# Fitting a helical minibinder to a decarboxylase-like protein

The binder covers a mostly helical surface where small alanines and serines lie between charged side chains, next to a cluster of aromatic rings. This surface belongs to a carboxymuconolactone decarboxylase-like domain-containing protein from Pseudomonadota.

Target sequence, possibly a single domain: MSSPSSRISYEAFRRDAAQVASALSAMSKAVDDSGLEKPLTELLKIRASQINGCAFCIQFHLNIAREKNIPRAKLDLVAAWHEAPALYSEREQAALAYTEALRSKLHEGVSDALYRKVAEQFPGEQMAFLTAAIANINAWNRIAVALQFAPPVKDEA

Starting minibinder, 64 residues in three helices: DLDEENERLIRELKDLQDRLFAAVASGDASAEEFRDLVDQIVAIAKRLLANGNYSAYYEFMGYI

A model of the two together, with the target as the first chain:
């Protein structure tokens, strides 16, 4: 059977670069174990993946979000969360704003005002884990886009 | 039955994943050891997916 449309498939990446893939997965595990709520981290991962244009990661995390019963409206509108603030908690809005800042204008840094607003919602070590979660999904986005991982679209019945 | 098979698969997958993350933490595992663990994890995860257990699949494969 011929290879899939990917340059290197997700499965092949996990096997052929198993140590690297496992290290990236261990970062995600550490974030999940940190006490950051999973619905919040899935939202920021979807948002980062939309910004980076990563179809694999968008679909992958939408699949997770559906299995976690995250409300459909929150998922549908996350790209435009600024226009639907009532759907998102203050913590979620801070995390989404931080996600956008860390992608769109990283060379300009993160303003003191934004940093303080985010740190108010993510006190102590939570700020470090939030920052790491955003960095980690951005790494996966770049890998998946460069290697053209096929998005895990479920068969529709 | 399918529920019993899925429970066995989940137990095996949890053990393998614990070993995988322990290998990451130790810093001593070889590339071959990582590949062997990942091969086993992927094989079991595919069976869960084929059985329609998406919840379990993403519980173990969702560290992205």
């Amino acid at each position: 059977m011929s290879s899939p449309s990917s340059r290197i498939s997700y499965e092949a990446f996990r096997r052929d670069a198993a140590q690297v893939a496992s290290a990236l997965s261990a970062m995600s595990k550490a974030v999940d174990d940190s006490g950051l709520e999973k619905p919040l981290t899935e939202l920021l991962k979807i948002r980062a993946s939309q910004i980076n244009g990563c179809a694999f990661c968008i679909q992958f995390h939408l699949n997770i979000a559906r299995e976690k019963n995250i409300p459909r409206a929150k998922l549908d509108l996350v790209a435009a969360w600024h226009e639907a603030p009532a759907l998102y908690s203050e913590r979620e809005q801070a995390a989404l704003a931080y996600t956008e800042a860390l992608r769109s204008k990283l060379h300009e840094g993160v303003s003191d005002a934004l940093y303080r607003k985010v740190a108010e919602q993510f006190p102590g070590e939570q700020m470090a884990f939030l920052t790491a979660a955003i960095a980690n999904i951005n790494a996966w986005n770049r890998i998946a886009v460069a290697l053209q991982f096929a998005p895990p679209v479920k068969d529709e019945a | 039955d399918l529920d019993e098979e899925n429970e066995r698969l989940i137990r095996e997958l949890k053990d393998l994943q614990d070993r995988l993350f322990a290998a990451v933490a130790s810093g001593d595992a070889s590339a071959e050891e990582f590949r062997d663990l990942v091969d086993q994890i992927v094989a079991i995860a595919k069976r869960l997916l084929a059985n329609g257990n998406y919840s379990a699949y993403y519980e173990f494969m969702g560290y992205i």

Every structure and binding verdict here comes from computation, not experiment. Each trial makes replacements in the template, the best binder so far, which changes only when a trial surpasses it.

## The binder's tail and first helix

Problem 1. Binder F34 touches target A18, Q19 and S22, and binder Y54 touches target E67 and K154. Binder Y58 meets target F60, N63 and I64, while the binder's own I64 sits among target Y10, F56, F60 and W140. What does F34→V + Y54→D + Y58→H + I64→V do?

Solution. Predicted affinity decreases sharply. The new side chains give up target S22, F56 and the hydrogen bond to N63, among other contacts. Lost packing is a plausible cause, but no single replacement can be blamed.

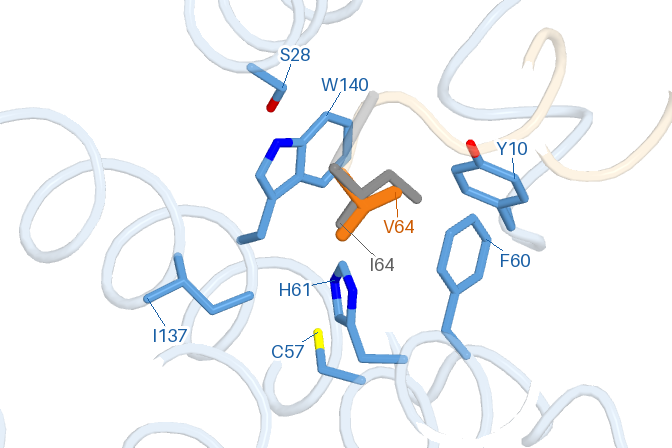
I64→V near target Y10, F60 and W140, with the old side chain gray, the new one orange and target residues blue. Only one of the repeated predictions is pictured each time, with dashes for its possible hydrogen bonds; a bond that most other predictions lack is treated as absent in the text.

Problem 2. Binder V24 rests against target S22 and A26. How does V24→Y fare?

Solution. Predicted affinity is much lower. Tyrosine touches target A23 and A26 but leaves S22, suggesting that a ring is too bulky where the helices approach closely.

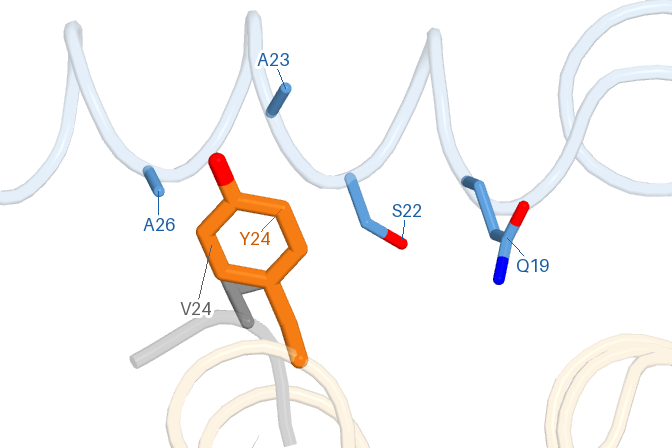
V24→Y beside target S22, A23 and A26.

Problem 3. Binder L20 also lies against target S22. What follows from L20→F?

Solution. The modelled interface deteriorates greatly. The local contact persists and offers no explanation, though elsewhere binder K46 loses its salt bridge to target E11.

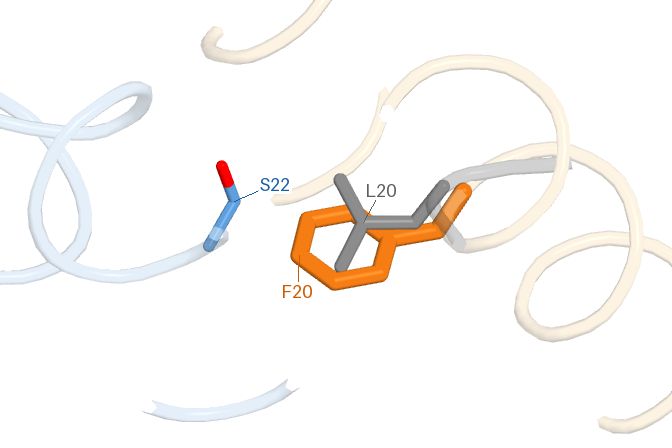
L20→F beside target S22.

## The second helix and its neighbours

Problem 4. Binder V42, on the second helix, touches target E11. What happens with V42→F?

Solution. Predicted affinity increases, and F42 enters the template. The ring reaches target Y10, E11 and R14, probably covering aromatic surface and the hydrocarbon parts of charged side chains that valine leaves exposed.

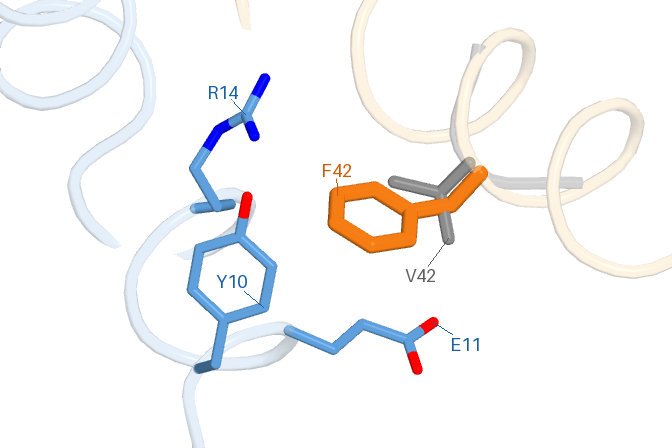
V42→F with target Y10, E11 and R14.

Problem 5. Along the second helix, F34, R35 and F42 cover the target from Y10 to S22. In the binder's tail, Y63 touches target S25, S28 and K29. What comes of F34→K + R35→L + F42→T + Y63→T?

Solution. The combination is predicted to be very harmful. The binder cannot be placed reliably, so the loss of aromatic packing is only a suspected cause.

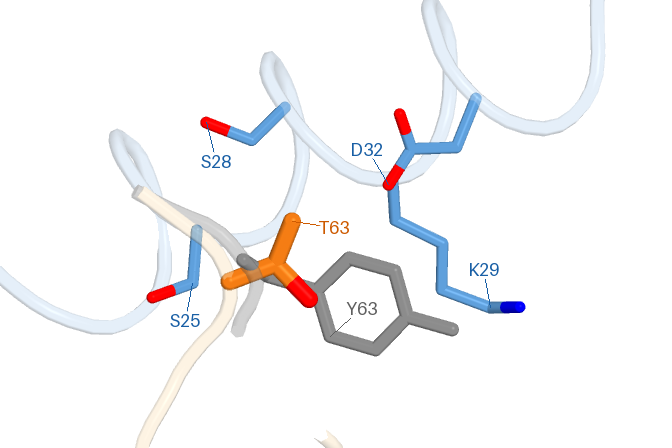
Y63→T with target S25, S28, K29 and D32.

Problem 6. Binder A29 grazes target Q19, and binder G62 grazes target K38, F60 and I64. Binder K46 pairs with target E11, and binder Y58 hydrogen-bonds to target N63. How does A29→L + K46→R + Y58→F + G62→K compare?

Solution. Predicted affinity decreases steeply. Arginine preserves the salt bridge, but phenylalanine loses the hydrogen bond and its packing against target F60 and I64. The new lysine approaches target K68, so repulsion may contribute too.

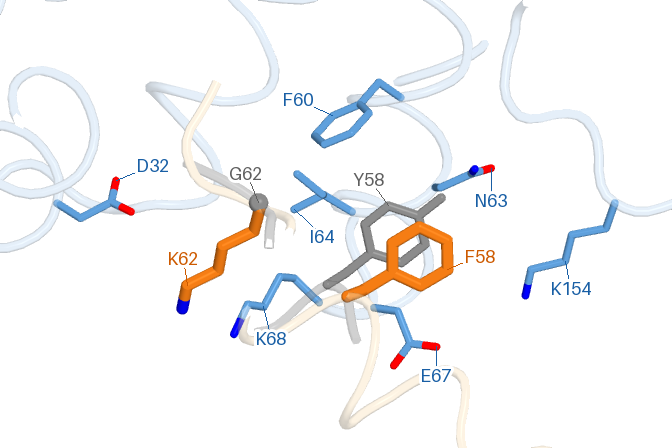
Y58→F + G62→K near target N63, I64 and K68.

Problem 7. Binder L20 and F34 share target S22, binder D39 pairs with target R15, and binder F42 covers target Y10, E11 and R14. What does L20→W + F34→Y + D39→A + F42→E bring?

Solution. The modelled interface deteriorates markedly. Tryptophan hydrogen-bonds to target S22 and tyrosine keeps the old contacts, but alanine lets go of target R15. Glutamate pairs with target R14 while nearing the negative E11, probably a poor exchange for a ring.

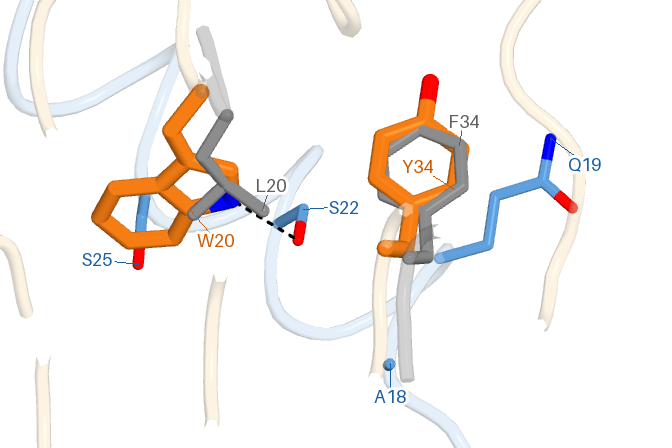
F34→Y + L20→W near target A18, Q19, S22 and S25.

## Around the third helix and tail

Problem 8. Binder S55 lies just within reach of target E67, while binder F42, Y58 and Y63 rest around target Y10, F60 and K29, respectively. What is the effect of F42→V + S55→T + Y58→F + Y63→E?

Solution. Predicted affinity is far lower. Threonine gains a hydrogen bond to target E67, but packing thins at the other replaced positions, and glutamate approaches the negative target D32. Those costs apparently dominate.

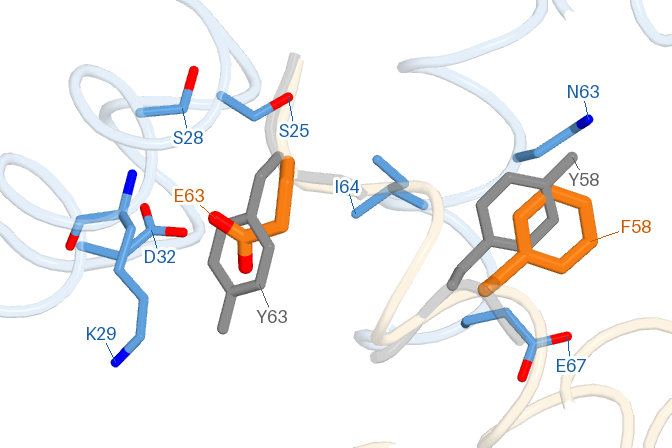
Y63→E + Y58→F near target S25, K29, D32 and N63.

Problem 9. Binder Y54 touches target K154, and binder I64 occupies the target's aromatic cluster. Where does Y54→D + I64→V lead?

Solution. The pair is predicted to be harmless, with no clear gain, so the template stays. Aspartate forms a salt bridge with target K154, perhaps offset by nearby target E67. Valine loses target F56 but retains the backbone hydrogen bonds. This points toward F34→V or Y58→H as the trouble in trial 1, although that template differs.

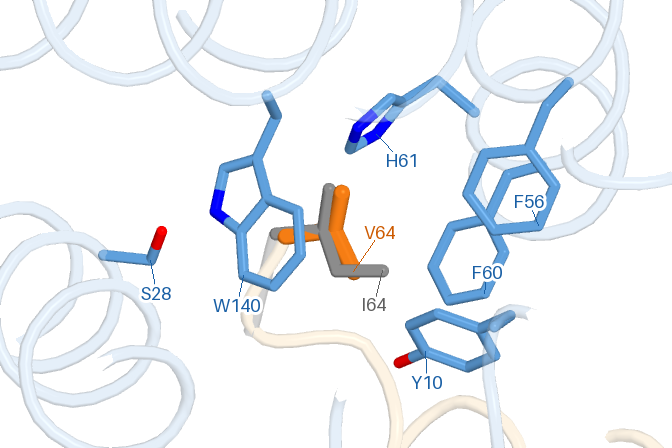
I64→V among target Y10, F56, F60 and W140.

Problem 10. Binder Y54 still meets target K154, and binder Y63 lies along target S25, S28 and K29. What about Y54→K + Y63→S?

Solution. Predicted affinity decreases greatly. Both new residues hardly reach the target, and the binder's last residue loses its hydrogen bond to target K45. The ring of binder Y63 may help seat the tail.

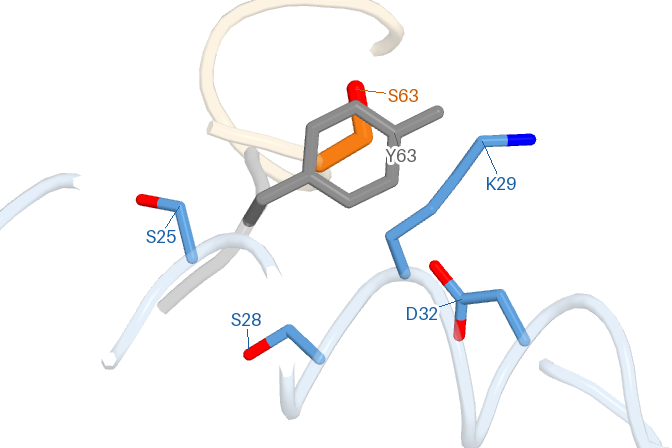
Y63→S beside target S25, S28 and K29.

Problem 11. Binder F42 spans target Y10, E11 and R14, with binder Y54 against target K154. How does F42→Y + Y54→N turn out?

Solution. Predicted affinity is lower. Asparagine touches target E67, tyrosine retains only target E11, and binder D39 loses its salt bridge. The added hydroxyl may displace the ring, though its effect is not isolated.

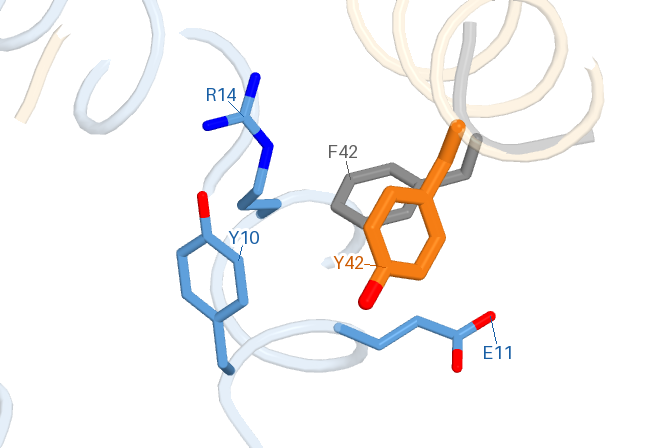
F42→Y with target Y10, E11 and R14.

## Polar and charged edges

Problem 12. Binder L20 touches target S22, while binder A31, early in the second helix, only brushes target Q19. What results from L20→E + A31→N?

Solution. The modelled interface improves, and both replacements join the template. Glutamate forms a salt bridge with target R14 and a hydrogen bond to target S22. Asparagine's amide hydrogen-bonds to the target backbone at D16, A18 and Q19. Either or both could supply the gain by satisfying polar groups.

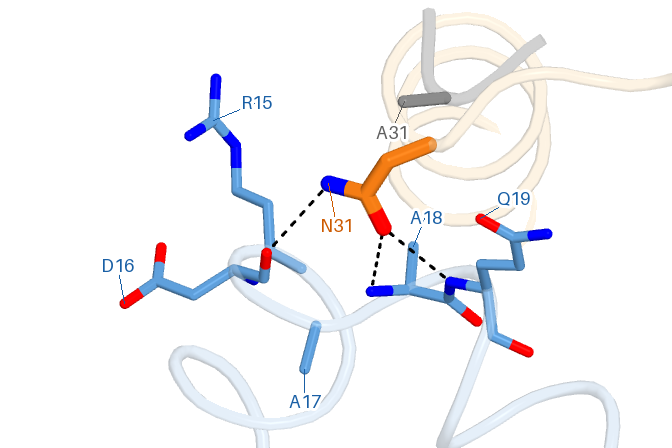
A31→N beside target D16, A18 and Q19.

Problem 13. In this template, binder Y54 touches target E67 and K154. What does Y54→H do?

Solution. Predicted affinity is about the same, and tyrosine stays. Histidine keeps only target E67, suggesting that the contact with target K154 contributes little.

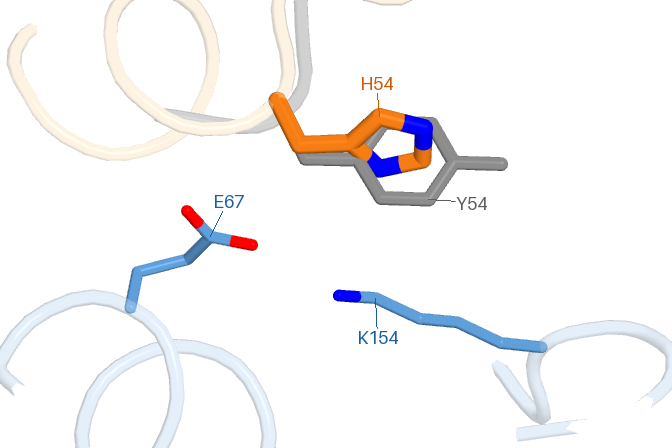
Y54→H with target E67 and K154.

Problem 14. Binder F34 touches target A18, Q19 and S22, and binder D39 pairs with target R15. Binder G62 skims target K38, and binder I64 sits in the aromatic cluster. How does F34→L + D39→V + G62→Q + I64→V fare?

Solution. The set is predicted to be helpful and becomes part of the template. Leucine keeps target A18 and Q19, binder V39 touches target R15 without a salt bridge, and binder R35 now pairs with target D16. Glutamine hydrogen-bonds to target K38, and the backbone of binder V64 adds a bond to target S28. These polar contacts may outweigh the losses, but the credit cannot be divided.

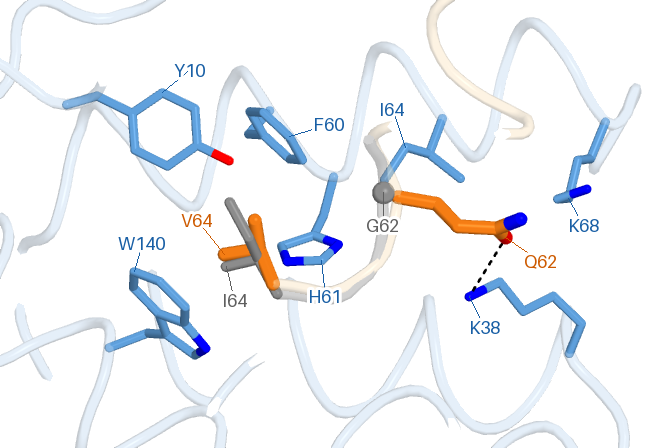
I64→V + G62→Q near target Y10, K38, F60 and W140.

## Along the target's serines and alanines

Problem 15. Binder E20 bonds to target R14 and S22, and binder L34 touches target A18 and Q19. What follows from E20→W + L34→M?

Solution. Predicted affinity decreases. Tryptophan keeps the hydrogen bond but cannot form the salt bridge, and methionine loses target Q19. Binder F21 also leaves target S25 and A26, possibly crowded by its larger neighbour.

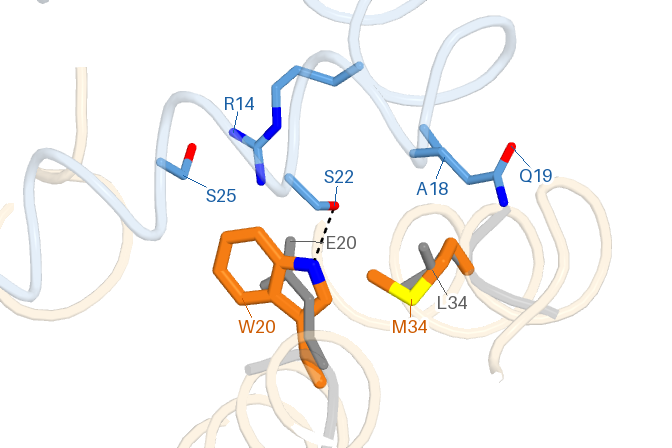
E20→W + L34→M near target R14, A18, Q19 and S22.

Problem 16. Away from this stretch, binder Y54 now rests against target K154 alone. What does Y54→H do in this setting?

Solution. Predicted affinity is essentially unchanged, and the template stays. Histidine scarcely contacts the target, again suggesting that this position matters little.

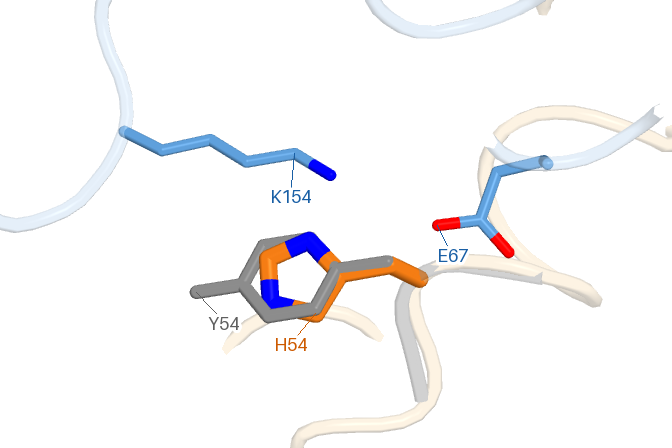
Y54→H near target E67 and K154.

Problem 17. Binder V24 touches target S22, and binder Y63 covers target S25, S28, K29 and D32. What happens with V24→F + Y63→S?

Solution. The modelled interface deteriorates severely. Phenylalanine adds target A23 and A26, while serine hydrogen-bonds to target R14 and S25 but leaves K29 and D32. Crowding at binder position 24 and lost packing at 63 both fit earlier trials.

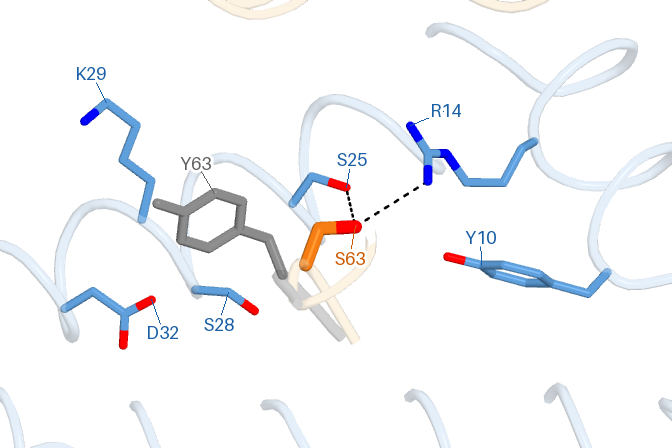
Y63→S near target R14, S25, K29 and D32.

## The whole interface

The best design is the template from trial 14, with far higher predicted affinity than the start. It carries L20→E + A31→N + F34→L + D39→V + V42→F + G62→Q + I64→V.

Final sequence: DLDEENERLIRELKDLQDREFAAVASGDASNEELRDLVVQIFAIAKRLLANGNYSAYYEFMQYV

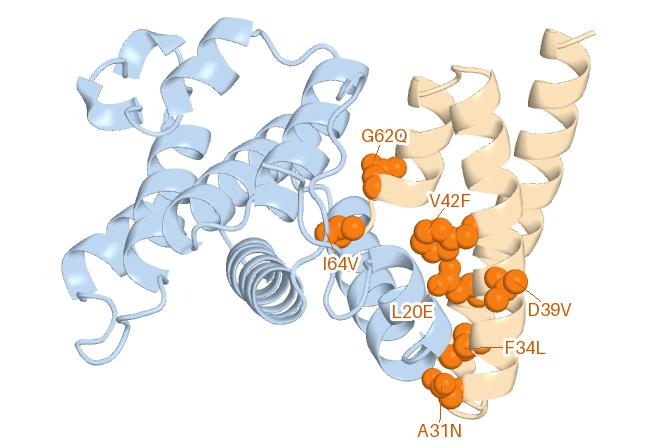
The final complex, with the target pale blue, the binder pale orange and side chains that differ from the start as orange spheres.

The predictions favor phenylalanine at binder position 42, against target Y10, E11 and R14; this is the only gain traced to a single replacement. They also favor keeping binder Y58 against target F60 and N63, and binder Y63 along target S25 to D32, although both are changed only in combinations. Isoleucine or valine at binder position 64 suits the aromatic cluster, with its backbone bonding to target K45 and H61.

Around these, the grouped replacements favor polar partners: binder E20 for target R14 and S22, binder N31 for the backbone near target A18, and binder Q62 for target K38. Binder position 34 stays hydrophobic in every template, while 54 tolerates some variety.

The predictions argue against aromatic rings at binder positions 20 and 24, against stripping rings from 42 and 63 and, less certainly, against placing like charges beside target E11, D32 or K68.